# Mutating an antibody against a bacterial helix-turn-helix protein

The target, a bacterial helix-turn-helix domain-containing protein: MDVVHLNQKQLAARWCISEATLERWRSAGIGPKFLKLCGRVLYRQADIEAYEESCLATSTKTVAAQTSAG

The starting antibody Fv: VH: EVQLQQSGPGLVKPSQTLSLTCAISGDSISKVGIIWNWIRQSPSRGLEWLGRTYFKFSMQNDYAVSVKSRITINPDTSKNQFSLQLNSVTPEDTAVYYCARINAGDGGDDDITGIDVWGQGTMVTVSS VL: QAVVTQPASVSGSPGQSITISCTGTSSDVRGMNYVSWYQQHPGKAPKLIIYEVSKRASGISYRFSGSKSGNTASLTISGLQAEDEANYYCSSDGRTISFGGGTKVTVL

Computed backbone of the complex, before any changes:
């Protein structure tokens, strides 16, 4: 199974956030898991998607649950 | 305006459990990118970070090595508050305890990081 | 983040500039990439002054500035005033937070 990796710039672009945010999250130990490979920071697609699920669960599960129940 | 309101007893006997609560207003305990902390301050040890709770799928906890065997932080998302329990206290645990918010950013360039909101502090004395 | 040290005290006269150092004890300078500074008056909670080495928190006077060189972060207070007399703490911010021992600033 091939793992797709994004670098910091690519992930920041995907999420429309600053690279500084990703740096702060890595330093604080929050956000998606990452790899340090040959001095580079990479993010595996599965770990990116796991974090996206976390963000959707904060807002989308609450909104979706309210919408679905109502 | 985010505010942190602390409550809990100020006197605890040695070997018992210290228990404090921090109520959050103006923000959500489960907000992504925000980290909720307990910190204490004593004349002999200064400011000391004890642990944190933050949301990632569910609430996650991390504890300082120095207290890891004795500390529990309990987030309560329904009450929008989080508590500190420190077991088996000794006089060395006498300190002012603070709850605190760390903003690690939600994606904006102008996010303020660091401990930007502190609770009022609770003086806890551990004495017979 | 890094274990950090600060001087115990620094003093200055009104109108002067003073600098408080915050030095990481590890040779890894990455432990000083995120440094905050706090001011604490007696009986009060600490107050954020500087975050991310050099950025001022909202409402903080331009008299306060932060910088870093290698493994040492610095807080500079220019135009020293009586109300600046307080304890000042640095922190190395990361997965955990490592606070310095604090520096008592006395205005002579």
């Amino acid at each position: 199974m091939d793992v797709v990796h994004l670098n910091q710039k690519q992930l920041a672009a995907r999420w429309c956030i600053s690279e500084a945010t990703l740096e702060r999250w890595r330093s604080a130990g929050i956000g998606p898991k990452f790899l340090k490979l040959c001095g580079r920071v990479l993010y595996r697609q599965a770990d990116i998607e796991a974090y996206e699920e976390s963000c959707l669960a904060t807002s989308t599960k609450t909104v979706a649950a309210q919408t679905s129940a109502g | 305006e985010v505010q942190l309101q602390q409550s809990g007893p100020g006197l605890v006997k040695p070997s018992q459990t210290l228990s404090l609560t921090c109520a959050i207003s103006g923000d959500s305990i489960s907000k992504v990118g925000i980290i909720w902390n307990w910190i204490r301050q004593s004349p002999s040890r200064g400011l000391e970070w004890l642990g944190r709770t933050y949301f990632k799928f569910s609430m996650q906890n991390d504890y300082a090595v120095s207290v890891k065997s004795r500390i529990t932080i309990n987030p309560d998302t329904s009450k929008n508050q989080f508590s500190l329990q420190l077991n088996s206290v000794t006089p060395e645990d006498t300190a002012v305890y603070y709850c605190a918010r760390i903003n690690a950013g939600d994606g904006g360039d102008d996010d303020i990081t660091g401990i930007d909101v502190w609770g009022q502090g609770t003086m806890v004395t551990v004495s017979s | 983040q890094a274990v950090v040290t600060q001087p115990a005290s620094v003093s200055g006269s009104p109108g002067q500039s003073i600098t408080i150092s915050c030095t990481g004890t590890s040779s890894d300078v990455r432990g000083m990439n995120y440094v905050s500074w706090y001011q604490q008056h007696p009986g009060k909670a600490p107050k954020l002054i500087i975050y991310e080495v050099s950025k001022r928190a909202s409402g903080i006077s331009y008299r306060f500035s932060g910088s870093k060189s290698g493994n040492t972060a610095s807080l500079t207070i220019s135009g020293l005033q009586a109300e600046d007399e307080a304890n000042y703490y640095c922190s190395s911010d990361g997965r955990t937070i490592s606070f310095g021992g604090g520096t008592k600033v006395t205005v002579l």

The site runs from target S18 through a helix carrying R24, W25, S27 and A28, into a loop around I30, and on to a second helix bearing A50, Y51 and S54. CDR-H3 and the light chain face the first helix, while CDR-H2 meets the loop and the second.

Nothing here is measured: both the structures and the effects of mutations come from a prediction model. Antibody residues are marked VH or VL and numbered sequentially along each chain; unmarked residues are the target's. Each step is compared with the parent sequence, the best design up to that point.

## Step 1: VH I35→V, K56→L and F57→R

What happens when one CDR-H1 and two CDR-H2 residues change together?

Prediction: affinity falls. In the parent, VH I35 rests against I30, VH K56 hydrogen-bonds to the G31 backbone and touches Y51, and VH F57 lies on A50 and S54. The variant cannot be placed reliably, so no single mutation can be blamed.

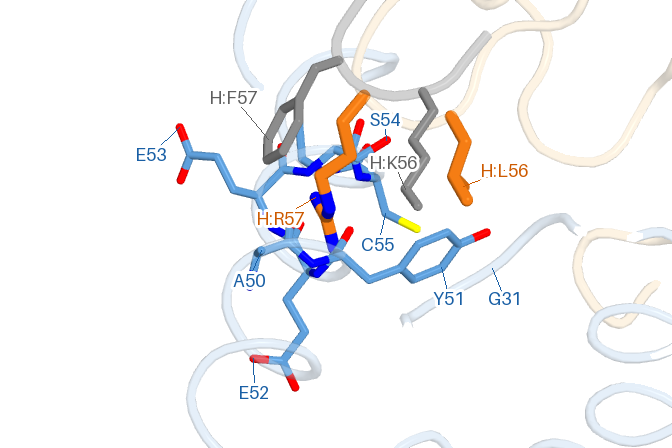
VH K56→L and F57→R overlaid on the parent's pose near G31, A50, Y51 and S54, with old side chains gray, new ones orange and target residues blue. In every panel, a dashed line is a polar contact in that particular model; some don't hold up in repeat predictions, and the text doesn't count them.

## Step 2: VH F57→Y

What does an added hydroxyl do in CDR-H2?

Prediction: affinity rises sharply. Phenylalanine touches A50 and S54, whereas tyrosine nestles among P32, K33, A50 and Y51 and hydrogen-bonds to the backbones of K33 and D47. The hydroxyl probably anchors the ring between loop and helix. Nearby, VH F55 now meets S54, and VH K56 shifts its bond from G31 to G29 and touches I30. This becomes the parent sequence.

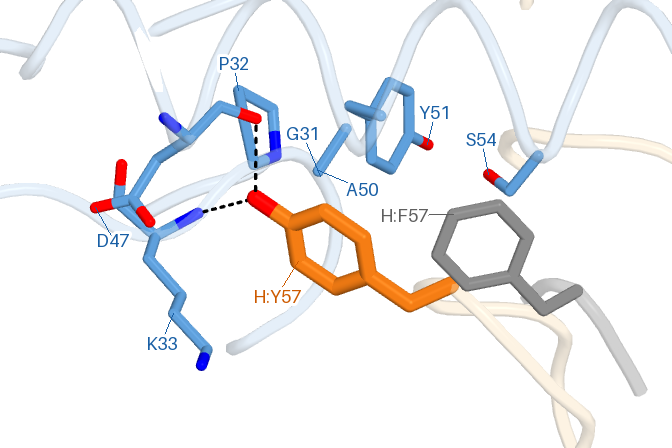
VH F57→Y with P32, K33, D47, A50, Y51 and S54.

## Step 3: VH I35→W

How does tryptophan fare at this CDR-H1 position?

Prediction: affinity is much lower. Isoleucine makes a compact hydrophobic contact with I30, and the variant has no dependable pose. The indole may simply be too large for the space.

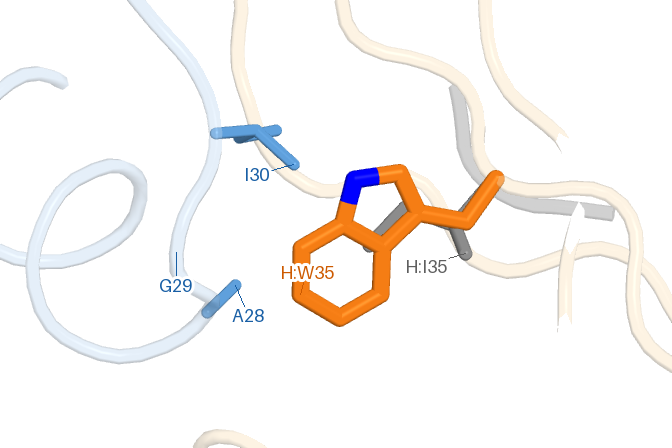
VH I35→W overlaid on the parent's pose beside A28, G29 and I30.

## Step 4: VH Y57→M

Can a flexible hydrophobic chain stand in for the ring?

Prediction: the variant comes out far behind, and its placement is uncertain. Methionine has neither a flat face for P32 and Y51 nor a hydroxyl for the K33 and D47 backbones, which likely explains the loss.

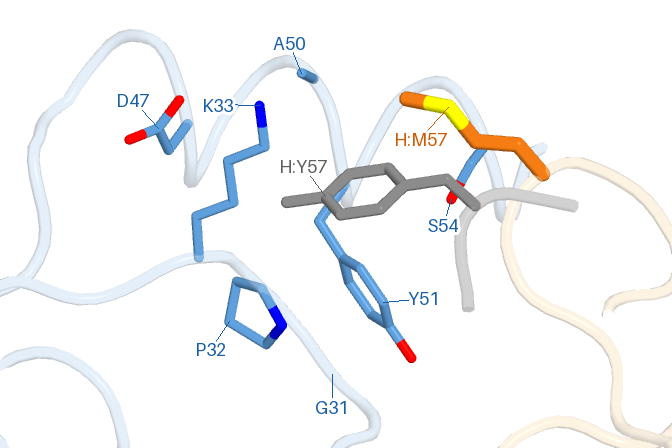
VH Y57→M with P32, K33, D47 and Y51.

## Step 5: VH V32→Y

What follows from putting an aromatic ring here in CDR-H1?

Prediction: affinity decreases. Valine sits against both W25 and Y51. Tyrosine keeps W25 but trades Y51 for C55, suggesting that the smaller side chain fits better between the target's aromatics.

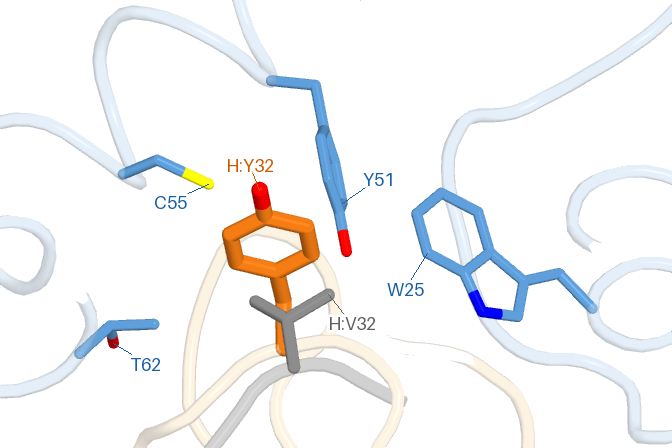
VH V32→Y with W25, Y51 and C55.

## Step 6: VL R95→E

Does reversing a charge in CDR-L3 matter?

Prediction: affinity is essentially unchanged. Glutamate keeps arginine's contact with G29 but loses the backbone-to-backbone hydrogen bond with S27. Neither that bond nor the charge seems decisive, and the parent stays.

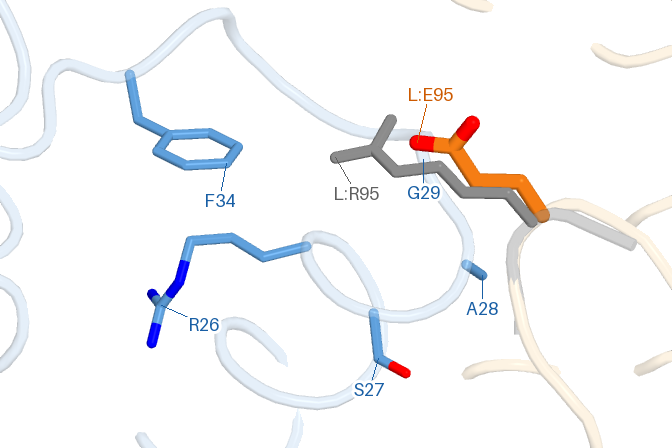
VL R95→E with S27, A28 and G29.

## Step 7: VH S30→E, R52→M and F55→L

How do an acid in CDR-H1 and two aliphatic residues in CDR-H2 combine?

Prediction: the set is expected to hurt badly. VH M52 only grazes A28, where arginine bonds to the backbone. VH L55 brushes Y51 and S54, replacing phenylalanine's firmer contact with S54. VH E30 just reaches T62, where serine has no lasting partner. VH A104 gains a backbone bond to W25, but the CDR-H2 losses plausibly outweigh it.

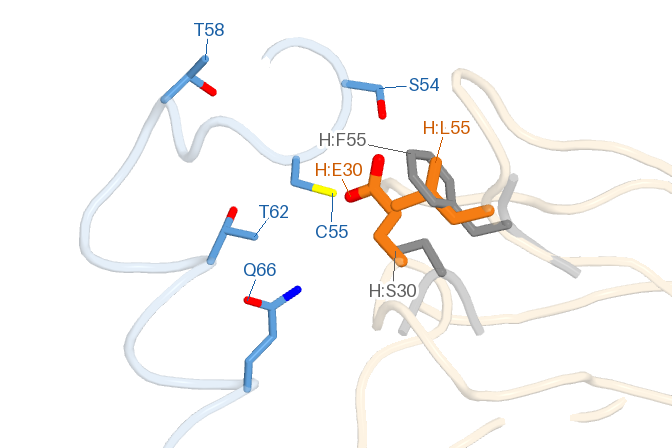
VH F55→L and S30→E with S54, T58 and T62.

## Step 8: VH D106→S

What if a CDR-H3 aspartate becomes small and neutral?

Prediction: affinity increases. Aspartate only skims W25 and serine makes no persistent contact, so the contacts do not explain the gain. One possibility is that an unpaired charge is costly so near the interface. VH S106 joins the parent sequence.

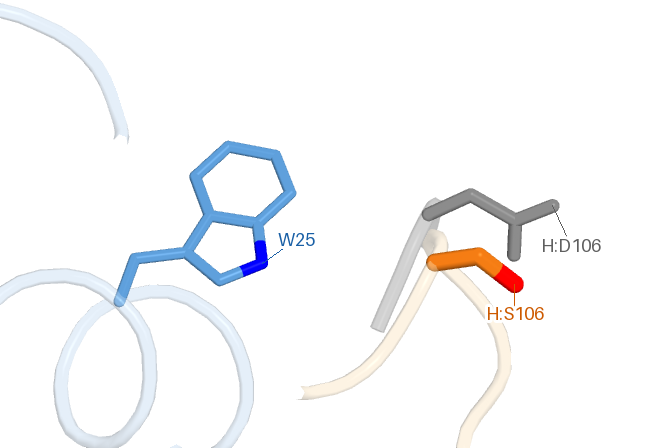
VH D106→S beside W25.

## Step 9: VH Y57→D

How does a short acid compare with tyrosine in CDR-H2?

Prediction: affinity falls steeply, and no reliable pose emerges. Aspartate cannot cover P32, A50 and Y51 as the ring does, and it would bring a negative charge toward D47.

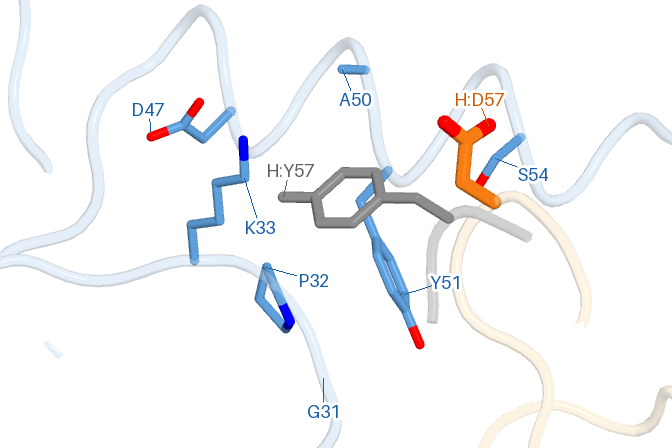
VH Y57→D overlaid on the parent's pose near P32, K33, D47 and Y51.

## Step 10: VH K56→R, VH G105→W and VL R95→K

What comes of exchanging basic residues in CDR-H2 and CDR-L3 while enlarging a CDR-H3 glycine?

Prediction: the combination comes out ahead. VH R56 keeps lysine's contacts with G29 and I30 and adds a bond to the G31 backbone, as its branched guanidinium allows. Glycine's backbone bond to W25 gives way to VH W105 lying across I17, T21 and W25. VL K95 preserves the S27 backbone bond.

CDR-H3 also resettles: VH S106 bonds through its backbone to S18 and touches A20, and VH A104 switches its backbone bond from R24 to W25. R24 also loses its contact with VH T113 and its salt bridge to VL E52. No mutation can be credited alone, and all three are carried forward.

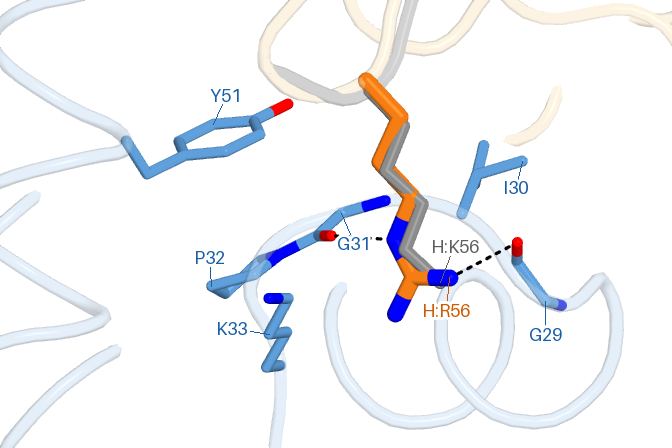
VH K56→R with G29, I30 and G31.

## Step 11: VH I35→L, Y54→H and Y57→R

What does an isomer swap in CDR-H1 do alongside replacing two CDR-H2 tyrosines?

Prediction: affinity is far lower. VH L35 and H54 still touch I30, but VH R57 meets only S54, giving up tyrosine's pocket and backbone bonds. VH R56 drifts from G29 and I30 toward Y51, VH F55 leaves S54, and VH V32 picks up C55. Losing the tyrosine at VH 57 is the likeliest cause, though it is not isolated.

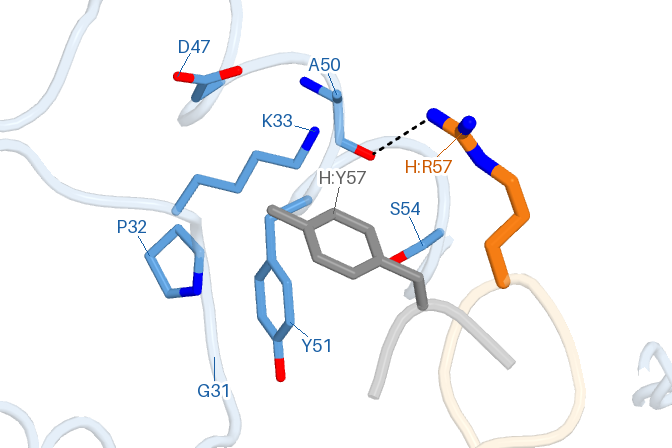
VH Y57→R with P32, K33, Y51 and S54.

## Step 12: VH S30→I, Y57→H and S58→E

How does a smaller ring in CDR-H2 fare with two serines also replaced?

Prediction: affinity decreases greatly. VH H57 touches only S54, and VH R56 and F55 slip as in the previous step. VH I30 grazes K61 where serine grazes T58, and VH 58 stays unengaged. Histidine is probably too short to reproduce tyrosine's bonds, although the other mutations may contribute.

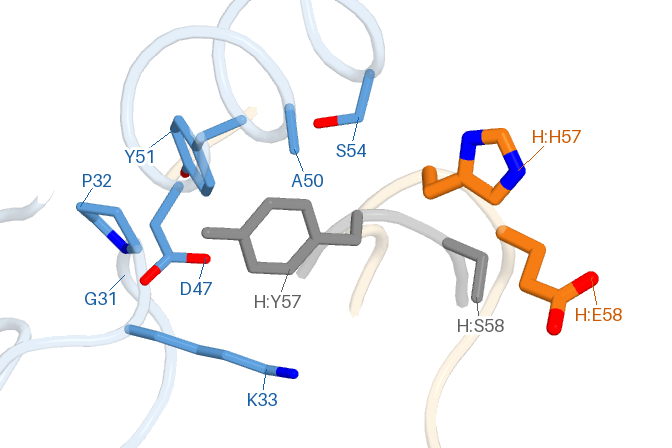
VH Y57→H and S58→E with K33, D47, Y51 and S54.

## Step 13: VH R52→E

What does a charge reversal do at the base of CDR-H2?

Prediction: it is expected to hurt severely. Arginine donates a hydrogen bond to the A28 backbone, while glutamate hardly reaches that residue. Methionine in step 7 cannot donate either, so the position appears to need a long donor.

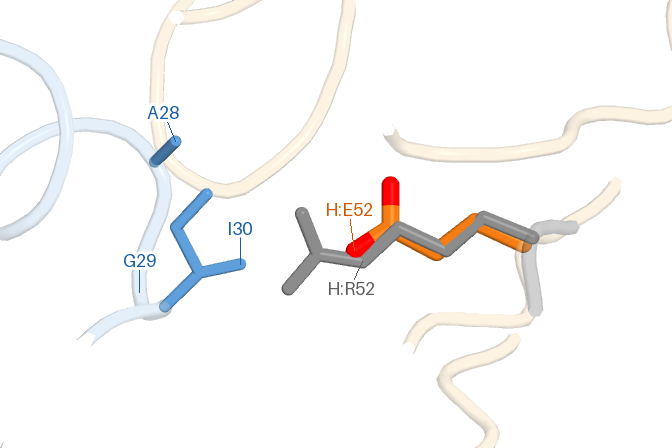
VH R52→E with A28, G29 and I30.

## Step 14: VH S30→H

Does histidine make a difference at this CDR-H1 position?

Prediction: affinity holds about level. Serine's contact with T58 is marginal and histidine finds no regular partner, so little seems at stake. The parent is kept.

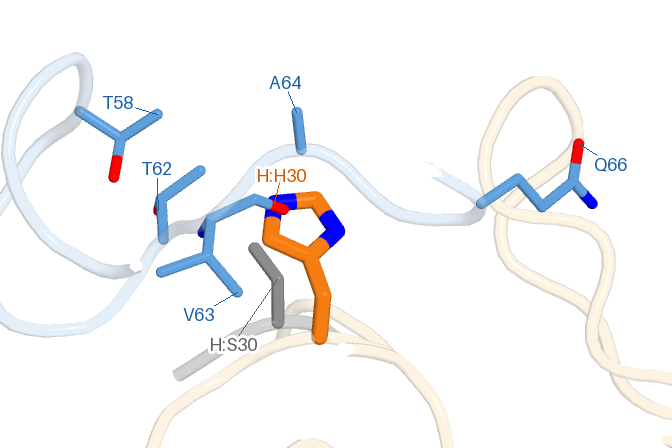
VH S30→H near T58 and T62.

## Step 15: VH R56→K, S58→G and W105→G

What happens when two earlier mutations are reversed and a CDR-H2 serine becomes glycine?

Prediction: the variant comes out behind. VH K56 lacks the G31 bond. VH G105 regains its backbone bond to W25 but gives up tryptophan's broad contact, and VH S106 leaves S18 and A20. The former R24 contacts return, salt bridge included, without making up the difference. This points to VH R56, W105 or both as useful, though VH G58, now brushing S54, clouds the comparison.

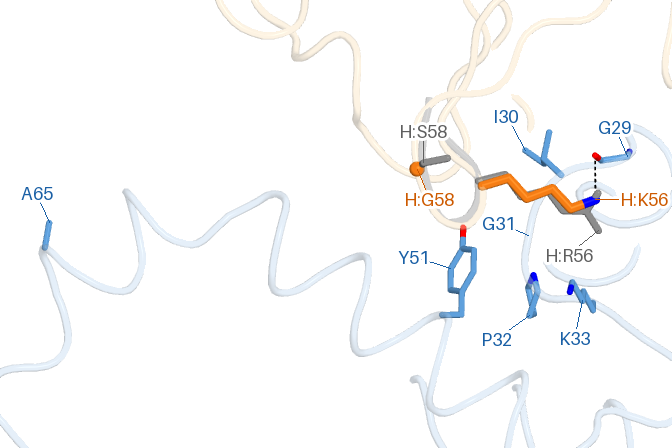
VH R56→K and S58→G with G29, I30, G31 and Y51.

## Step 16: VH R56→L

How does a purely hydrophobic side chain do at this CDR-H2 position?

Prediction: affinity is lower. Leucine touches I30, G31 and Y51 but cannot make arginine's bonds to the G29 and G31 backbones. VH Y57 also slides toward S54, away from P32 and K33, losing its K33 bond. Arginine may therefore help hold its neighbor in place.

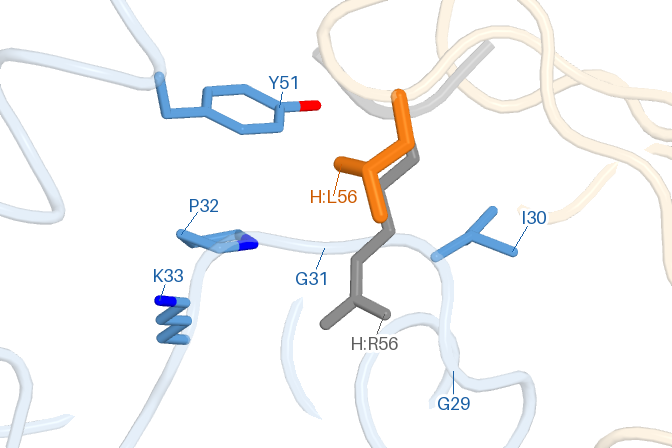
VH R56→L with G29, I30, G31 and Y51.

## Step 17: VL G94→D

What does adding an acid to CDR-L3 do?

Prediction: affinity scarcely moves. Like glycine, aspartate only skirts R24, S27 and A28. It forms no salt bridge with R24, and VL D93 loses its backbone bond to that residue. The mutation is not retained.

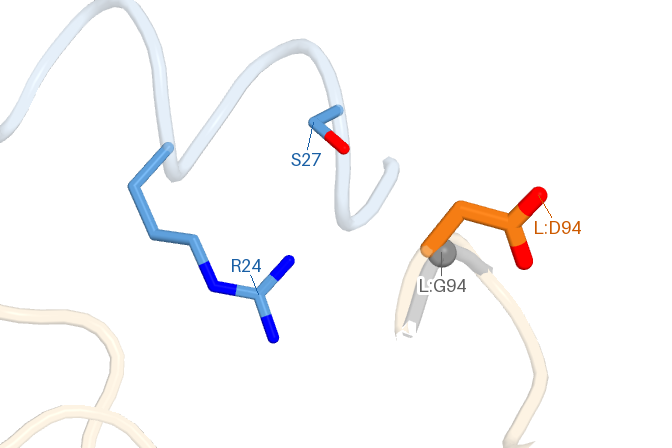
VL G94→D with R24 and S27.

## The final design

The best design is the one from step 10, carrying VH K56→R, F57→Y, G105→W and D106→S, plus VL R95→K. Its predicted affinity is much higher than the starting antibody's, and its interface is modelled with confidence.

Its sequence: VH: EVQLQQSGPGLVKPSQTLSLTCAISGDSISKVGIIWNWIRQSPSRGLEWLGRTYFRYSMQNDYAVSVKSRITINPDTSKNQFSLQLNSVTPEDTAVYYCARINAWSGGDDDITGIDVWGQGTMVTVSS VL: QAVVTQPASVSGSPGQSITISCTGTSSDVRGMNYVSWYQQHPGKAPKLIIYEVSKRASGISYRFSGSKSGNTASLTISGLQAEDEANYYCSSDGKTISFGGGTKVTVL

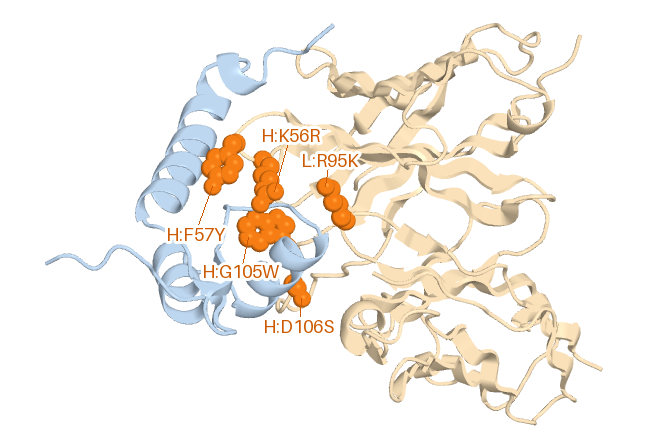
The final complex, with the target pale blue, the antibody pale orange and side chains that differ from the start as orange spheres.

## What this target wants

Above all, the predictions favor tyrosine at VH 57, with its ring among P32, K33, A50 and Y51 and its hydroxyl within reach of the backbone. Every alternative tried there does much worse, although arginine and histidine appear only in combinations.

They also favor long hydrogen-bond donors at VH 52 and 56, where arginines engage the exposed backbone of A28, G29 and G31. Avoid an acid at the first and leucine at the second. Compact hydrophobic residues suit VH 32, against W25 and Y51, and VH 35, against I30; the large aromatics tried there lower predicted affinity.

In CDR-H3, serine is preferred to aspartate at VH 106, and tryptophan at VH 105 looks useful for covering I17, T21 and W25, though it is never tested alone. VH 30, VL 94 and VL 95 tolerate the single mutations tried. Overall, the modelled interface seems to depend more on close fit and hydrogen bonds to the target's backbone than on salt bridges.